# Side chains at the interface of a minibinder and an isomerase

The target is 2-hydroxychromene-2-carboxylate isomerase from Burkholderiales. The site in question is a stretch of β-sheet with its neighbouring loops and helices.

Target sequence: MKHLVFRFDVVSPYAYLAFERLPDALEGLDVEIEYRPVLLGALLQHWGQKAPVEAAPKRDWIYRQTRWLAAQHGLPFELPQPHPFSSLALLRLIIACGPNRRVVEAVLRHVWAAGGDPHDPARLAALSTTLAPAADPASDAVKAALRANTEEAAARGVFGVPTIEFAGEQFWGLDGLPMLADRLRAPTR

Starting binder, 67 residues: MKKLEIYDSKNGRYGLIDEPVEFEDLTEKQQELFLRLFDRGVKSGKAPSVTIFVSPENLEEVKEVFK

The two are predicted to dock like this:
């Protein structure tokens, strides 16, 4: 059985694109997937790295590239404003709901398909009502879970998002999907 | 308590069931099938949920137990 761990932060346009493209990479396979929200800012801090979007020309390239990639795959893409934004509340909401594909999709599309301010009070209230979290996103248990996910990711060598883990190997970024697809279909030794 | 989502791997846009289900709420036949086909994710059990993509080879057997 092929088991994947998809580590992501909703602040990343590449995490959105990789999430949307993952089913095509898995076409025809029997696979089980666990989605794990992590806090990208904390991963970057752990590894002493600056976010790419802090360099304005690099930020402009990233938005240009990810918009083009979304169009190439027929995916909706509207840049949230502001970007970057604090993803803490949204990641905690995902954990409080149980991070399944339907929940992760709803939150990623709230950010990257709808556009605008991800924390607009009316939009966030509507999202929360629709998702109906079983736990309190503001609880100490949910906050501790996000922190634990993020600390575990760092301990396993995860330095960015998205990162997909299979059989102890890490596949970083949207660019990692073709490598993962080849690895999933390779003969076992 | 672990929730399951189930998708067709040849058409991953559409779920095979309308809502995520608790493993414990599955019928005995459904539980036996998933333990045989997807044993690690269902048994290893640390995550609160798991998403399953089903190959064409196993798809008809999976659909049959959800009839």

The binder's second strand pairs with target Val31 and Ile33, while its first strand reaches target Arg101 and Arg102. All structures and outcomes here are computed, not measured, with each change judged from a predicted interface. Every variant is built on, and compared with, the best design so far. Replacements are always in the binder.

## 1. Ser9Thr, Val21Ile, Thr51Ser, Val54Asp

Q: Loop residue Ser9 hydrogen-bonds to target Gly28 and Leu29. In the second strand, Thr51 pairs with target Ile33 and leans on Arg101. Val54 grazes the target, and Val21 makes no steady contact. What do these replacements do?

A: Computed binding goes down sharply, and no reliable pose emerges. Even conservative changes may disturb close backbone contacts, or Asp54 may repel target Asp30.

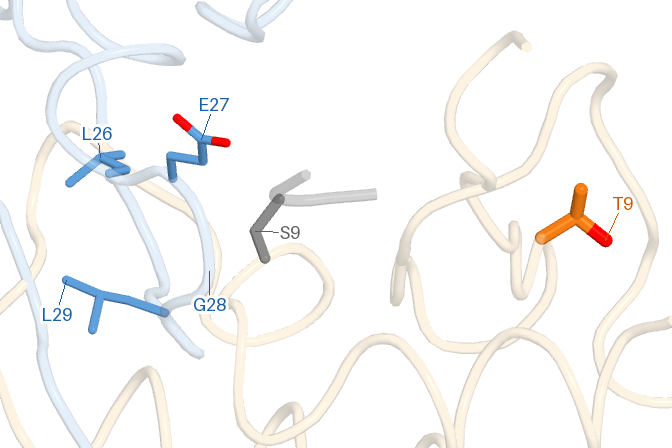
Ser9Thr, overlaid on the earlier pose near target Gly28 and Leu29, with the old side chain gray, the new orange and target residues blue. Each close-up shows one of several predicted models, with close polar atoms joined by dashes; the text follows the consensus of the predictions, so the two can differ.

## 2. Arg40Asn, Ala47Ile, Phe53Asn, Asn58Leu

Q: Second-strand Phe53 nestles against target Pro23, Leu26 and Ile33. Arg40, Ala47 and Asn58 meet target His3, Glu34 and Asp30, respectively. How does the variant fare?

A: It is far less likely to bind, by the model, and cannot be placed confidently. Small, polar asparagine probably suits the hydrophobic patch poorly, though the other replacements may contribute.

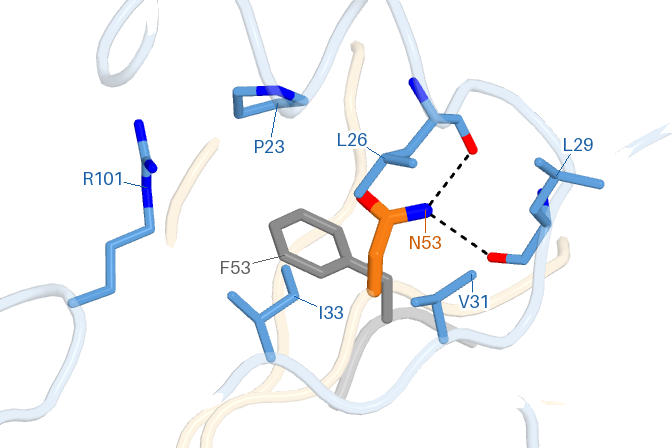
Phe53Asn beside target Pro23, Leu26 and Ile33.

## 3. Glu5Thr, Ser9Gly, Gly41Tyr, Thr51Asp

Q: First-strand Glu5 forms a salt bridge with target Arg102. The backbones of Ser9, Gly41 and Thr51 bond to target Gly28, Glu32 and Ile33, respectively. Do the replacements help or hurt?

A: They are expected to hurt greatly. No dependable pose remains to explain why, but removing Glu5's charge and loosening the Ser9 loop are plausible costs.

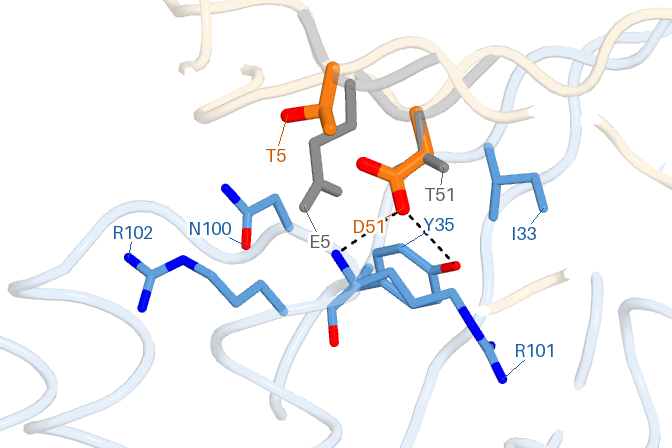
Thr51Asp and Glu5Thr with target Ile33, Tyr35, Arg101 and Arg102.

## 4. Glu5Trp, Lys10Tyr, Ala47Phe, Val54Ile

Q: Glu5 and Lys10 form salt bridges with target Arg102 and Glu27. Ala47 touches target Glu34, and Val54 skims Leu29 and Asp30. What does added bulk do?

A: It is computed to be unfavorable. Trp5 hydrogen-bonds to target Asn100, Tyr10 rests on Glu27, and Phe47 reaches His3. Both salt bridges disappear, as does Ser9's backbone pairing, which may outweigh a new bridge from binder Arg13 to target Glu105.

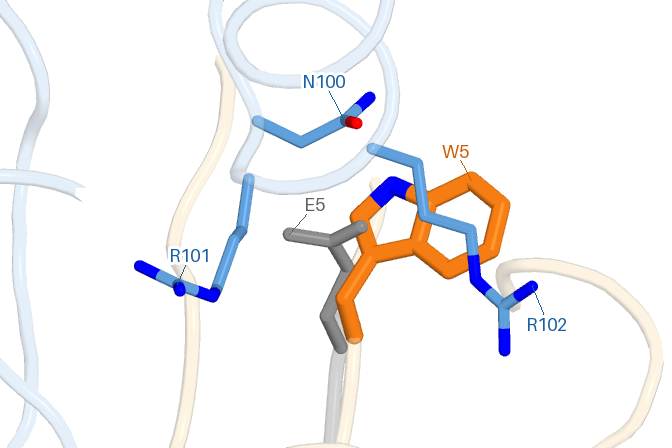
Glu5Trp beside target Asn100, Arg101 and Arg102.

## 5. Arg40Val, Ile52Lys, Asn58Glu

Q: Arg40, in the second helix, lies against target His3. Ile52 brushes target Val31 and Glu32, and Asn58, in the third helix, hydrogen-bonds to Asp30. What follows?

A: The set is predicted to destabilize the complex severely, leaving its geometry uncertain. Glu58 may repel target Asp30, and Lys52 may unsettle the binder's pairing strand.

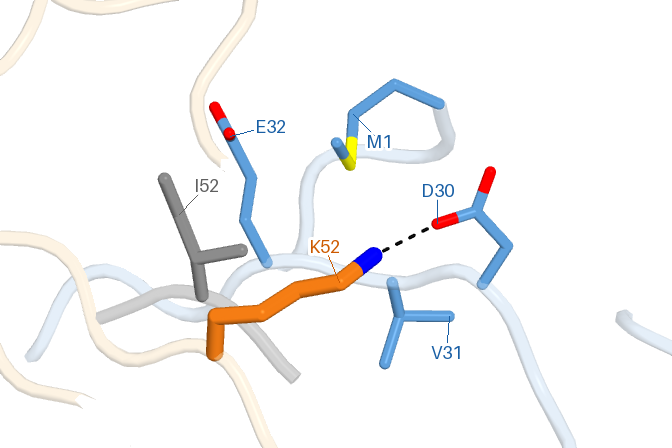
Ile52Lys near target Met1, Val31 and Glu32.

## 6. Glu19His, Val42Ser, Thr51Ser, Val54Ile

Q: Glu19, Val42 and Val54 have only glancing contacts, whereas Thr51 engages target Ile33 and Arg101. Which way does computed binding move?

A: Computed binding goes down, without a trustworthy pose. Serine lacks threonine's strand-favoring branch, a possible cost shared with variant 1.

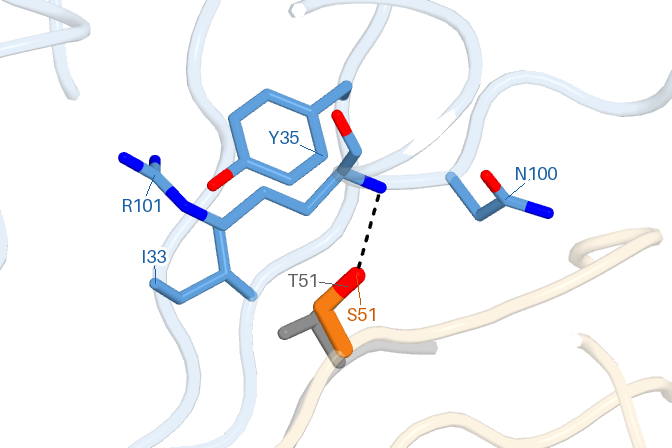
Thr51Ser among target Ile33, Tyr35 and Arg101.

## 7. Glu5Gln, Tyr7Thr, Thr51Glu, Phe53Trp

Q: Glu5, Tyr7 and Thr51 all touch target Arg101, and Phe53 covers the hydrophobic patch. How does the model respond?

A: It finds the variant much less likely to bind and settles on no clear arrangement. Gln5 cannot form a salt bridge, Thr7 offers less surface, and tryptophan may overfill the patch.

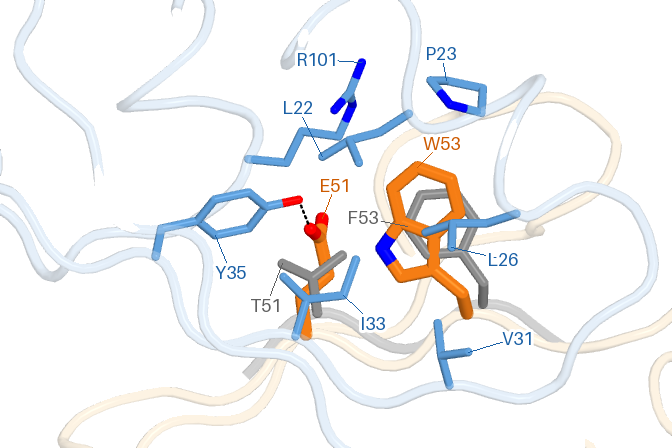
Phe53Trp and Thr51Glu with target Pro23, Leu26, Ile33 and Arg101.

## 8. Glu24Asp, Leu35Glu, Asp39Ser, Phe53His

Q: Of these binder residues, only Phe53 holds steady contacts, including target Leu26 and Ile33. What is the effect?

A: The replacements are expected to hurt, and the binder's position becomes unclear. Histidine's smaller, more polar ring may cover the patch poorly, while Glu35 could disturb the binder's first helix.

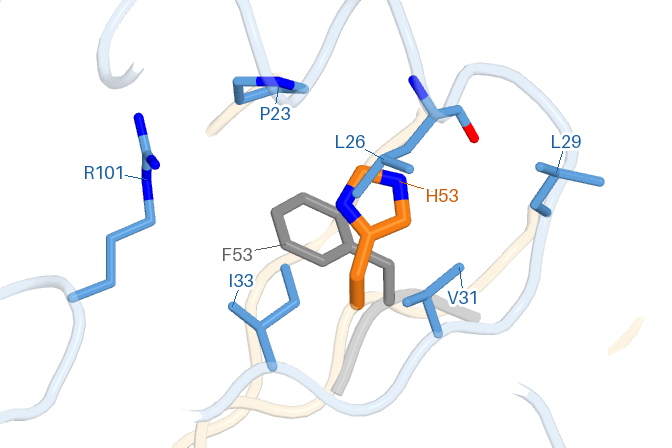
Phe53His facing target Pro23, Leu26 and Ile33.

## 9. Glu5His, Ser9Trp, Thr51Phe, Asn58Arg

Q: The original residues hydrogen-bond to target Arg102, Gly28, Ile33 and Asp30, respectively. What happens with larger side chains?

A: The result is computed to be strongly unfavorable. There is no firm pose to inspect, but bulky rings may keep the two backbones apart.

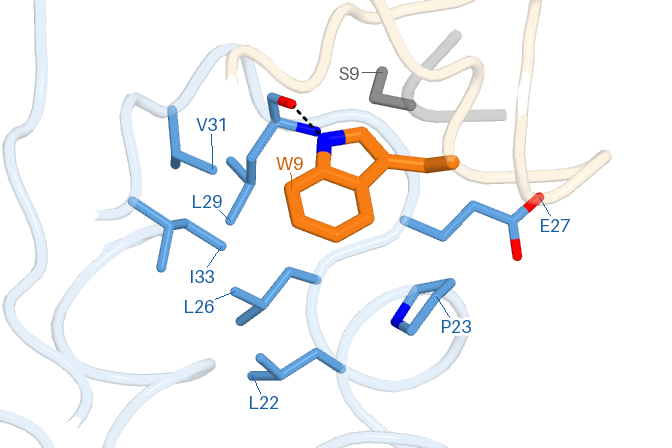
Ser9Trp near target Pro23, Leu26, Glu27 and Leu29.

## 10. Phe38Pro, Val50Arg, Phe53Ser

Q: Loop residue Phe38 rests against target Met1 and Asp30, Val50 against Glu32, and Phe53 against the hydrophobic patch. How does this combination fare?

A: Computed binding goes down steeply, and the pose is unresolved. Arg50 could in principle pair with target Glu32, but serine probably leaves the patch uncovered.

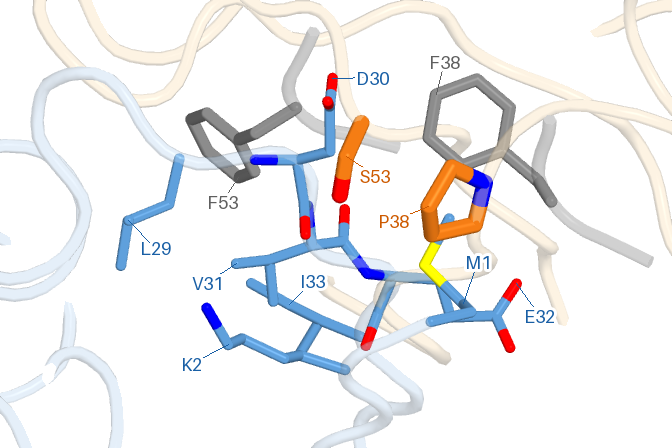
Phe53Ser and Phe38Pro, overlaid on the earlier pose, with target Met1, Asp30 and Ile33.

## 11. Asp18Ser, Arg40Ile, Asn58Leu

Q: Asp18 grazes target Arg102, Arg40 contacts His3, and Asn58 bonds to Asp30. What do less polar residues do here?

A: They are predicted to destabilize the complex. Ile40 loses target His3, and Leu58 touches Asp30 without a hydrogen bond. Backbone bonds from binder Ser9 and Ile17 also vanish, so the cost may be spread across the interface.

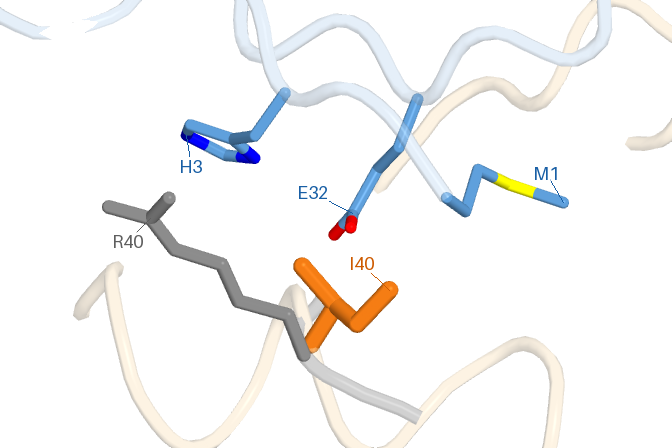
Arg40Ile with target Met1, His3 and Glu32.

## 12. Asp18Gln, Ile52Asn, Phe53Met

Q: Asp18 and Ile52 touch the target lightly, while Phe53 fills the patch and pairs with target Val31. Is binding more or less likely?

A: Far less likely, by the model, which finds no convincing placement. Methionine is hydrophobic but lacks a rigid, flat ring, and asparagine may weaken the strand.

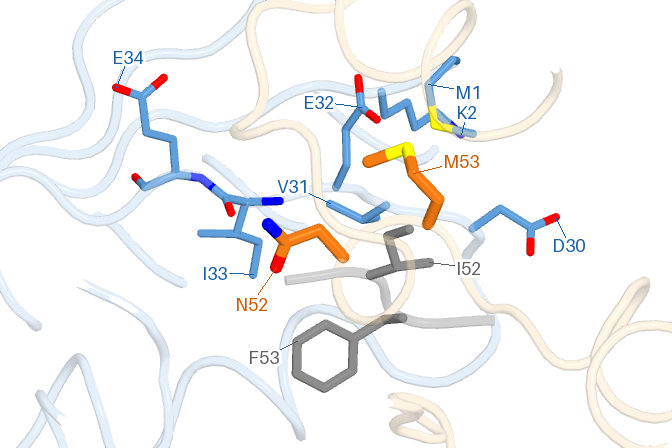
Phe53Met and Ile52Asn, overlaid on the earlier pose, near target Val31, Glu32 and Ile33.

## 13. Ser9His, Phe38Arg, Val50Leu, Ile52Arg

Q: Ser9 bonds to the target's Gly28 loop, Phe38 meets target Met1 and Asp30, Val50 contacts Glu32, and Ile52 skims Val31. What results?

A: The changes are expected to hurt badly, and the contacts cannot be read reliably. Histidine may not reproduce serine's close fit, and Arg52 puts charge at a formerly hydrophobic position.

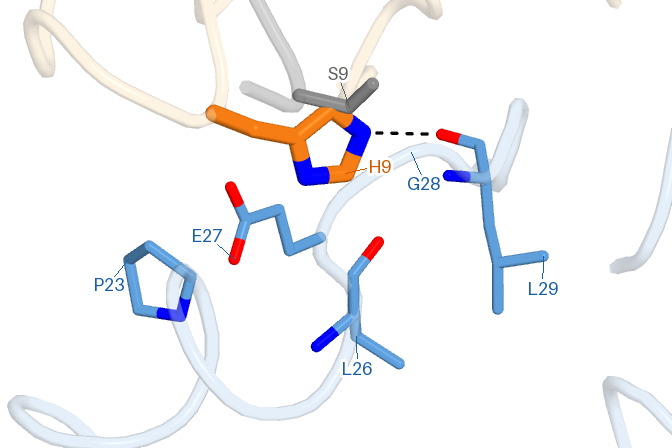
Ser9His beside target Glu27, Gly28 and Leu29.

## 14. Gly15Pro, Ile17Leu, Glu19Lys, Val50Leu

Q: Loop residues Gly15 and Glu19 brush target Arg102, and Ile17's backbone bonds to it. Val50 lies against target Glu32. What is the effect?

A: Computed binding goes up, and this becomes the best design so far. Pro15 rests against target Arg102, Leu17 keeps the backbone bond, and Leu50 makes only light contacts. Binder Thr51 gains contact with target Tyr35 and a bond to Arg101's backbone, although contacts with Pro99 are lost. Proline may stiffen the loop usefully, but no replacement is tested alone, and all four carry forward.

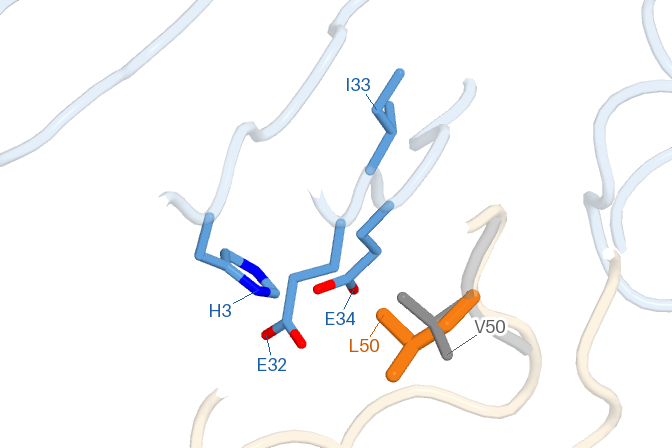
Val50Leu near target His3, Glu32 and Glu34.

## 15. Glu5Thr, Phe53Tyr, Val54Phe

Q: Glu5 bridges to target Arg102, Phe53 covers Pro23, Leu26 and Ile33, and Val54 skims Leu29 and Asp30. How does the variant compare?

A: It is computed to be unfavorable. Tyr53 hydrogen-bonds to target Arg101 but loses Pro23, Thr5 gives up the salt bridge and bonds to the target backbone, and Phe54 stays peripheral. The new bonds apparently do not repay those losses.

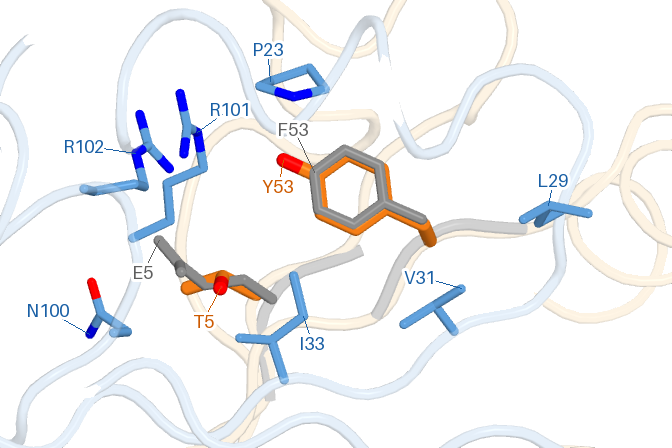
Phe53Tyr and Glu5Thr with target Pro23, Ile33, Arg101 and Arg102.

## 16. Phe38Asp, Asp39Ser, Thr51Asp

Q: Phe38 lies across target Met1 and Asp30 through Glu32, while Asp39 grazes Met1 and Glu32. Thr51 engages target Ile33, Tyr35 and Arg101. What do the replacements do?

A: They are predicted to stabilize the complex greatly, and all three carry forward. Asp51 keeps threonine's contacts and adds a hydrogen bond to target Tyr35, with its charge plausibly suiting Arg101. Ser39 bonds to target Glu32, perhaps also relieving repulsion between acids. Asp38 makes little contact, but binder Leu37 pairs with target Met1, and binder Lys3 bonds to target Cys97's backbone. Thr51Asp also appears in variant 3, so a group's outcome need not describe each member.

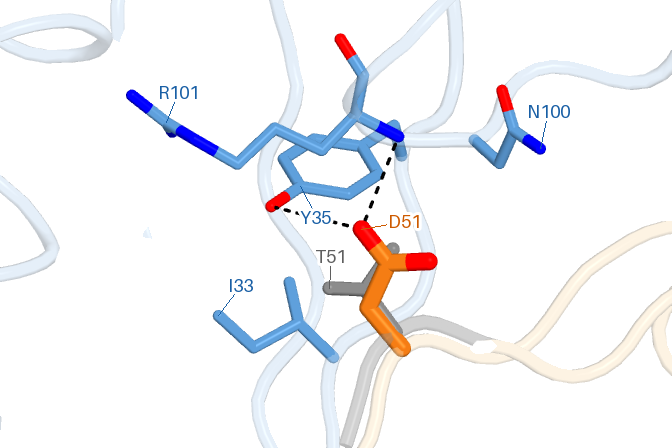
Thr51Asp among target Ile33, Tyr35 and Arg101.

## 17. Arg13Gly, Leu50Val, Asp51Thr

Q: Arg13 brushes target Pro23, Leu50 now rests on Glu32, and Asp51 bonds to Tyr35. What happens when glycine accompanies two reversions?

A: The variant is less likely to bind, by the model. Val50 still contacts target Glu32, while Thr51 keeps the strand pairing but loses the Tyr35 hydrogen bond. This supports a role for Asp51, although Gly13 may also loosen its loop.

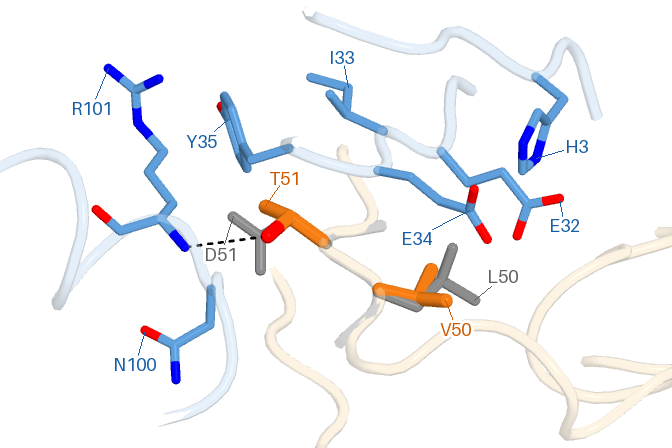
Asp51Thr and Leu50Val with target Glu32, Tyr35 and Arg101.

## 18. Pro20Glu, Ala47Gly, Asp51Thr, Phe53His

Q: Loop residues Pro20 and Ala47 touch target Arg102 and Glu34. Asp51 bonds to target Tyr35, and Phe53 covers the patch. What follows?

A: Computed binding goes down markedly. Glu20 and Gly47 hold no steady contact, Thr51 loses target Arg101 and the Tyr35 bond, and His53 loses Pro23 and Leu26. Binder Glu5's salt bridge also goes. The strands still pair, suggesting that backbone bonds need side-chain support.

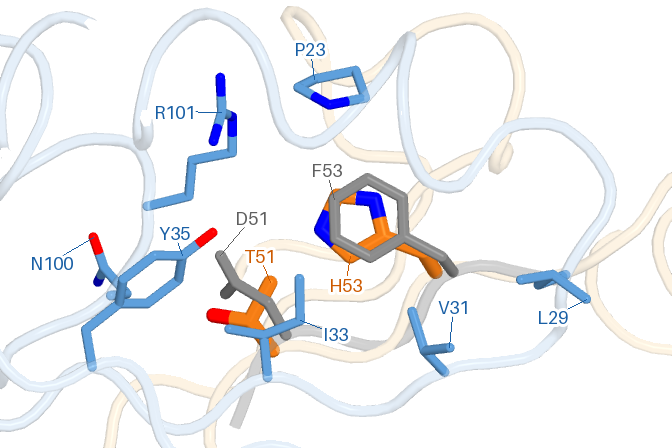
Phe53His and Asp51Thr with target Pro23, Ile33, Tyr35 and Arg101.

## What the predictions favor

The best design overall is variant 16, which by the model is far more likely to bind than the start and has a confidently predicted interface. It carries Gly15Pro, Ile17Leu, Glu19Lys, Phe38Asp, Asp39Ser, Val50Leu and Thr51Asp.

Final sequence: MKKLEIYDSKNGRYPLLDKPVEFEDLTEKQQELFLRLDSRGVKSGKAPSLDIFVSPENLEEVKEVFK

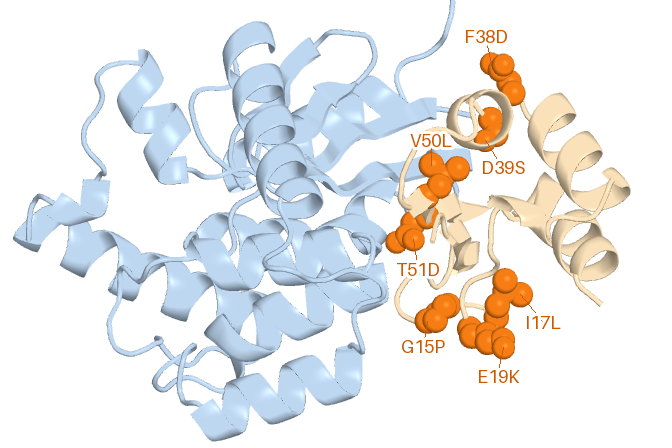
The final complex, with the target pale blue, the binder pale orange and side chains that differ from the start as orange spheres.

Because replacements come in groups, preferences at single positions are inferences. The predictions favor a binder strand paired with target Val31 and Ile33, carrying phenylalanine at 53 for the hydrophobic patch and aspartate at 51 for target Tyr35 and Arg101.

Around that strand, they favor matched polar partners: binder Glu5 with target Arg102, Lys10 with target Glu27, and a small Ser9 against the target's Gly28 loop. Neutral hydrogen-bond donors Ser39 and Asn58 suit the target's acidic Glu32 and Asp30. Binder Pro15 and Pro20 give target Arg102 a surface to rest on, as Tyr7 does for Arg101 and Arg40 does for His3.

The predictions argue against changing the size or polarity of binder Phe53, removing Glu5's charge, replacing Ser9 or Asn58, or making Ile52 polar. They also disfavor trading salt bridges and hydrogen bonds for hydrophobic bulk.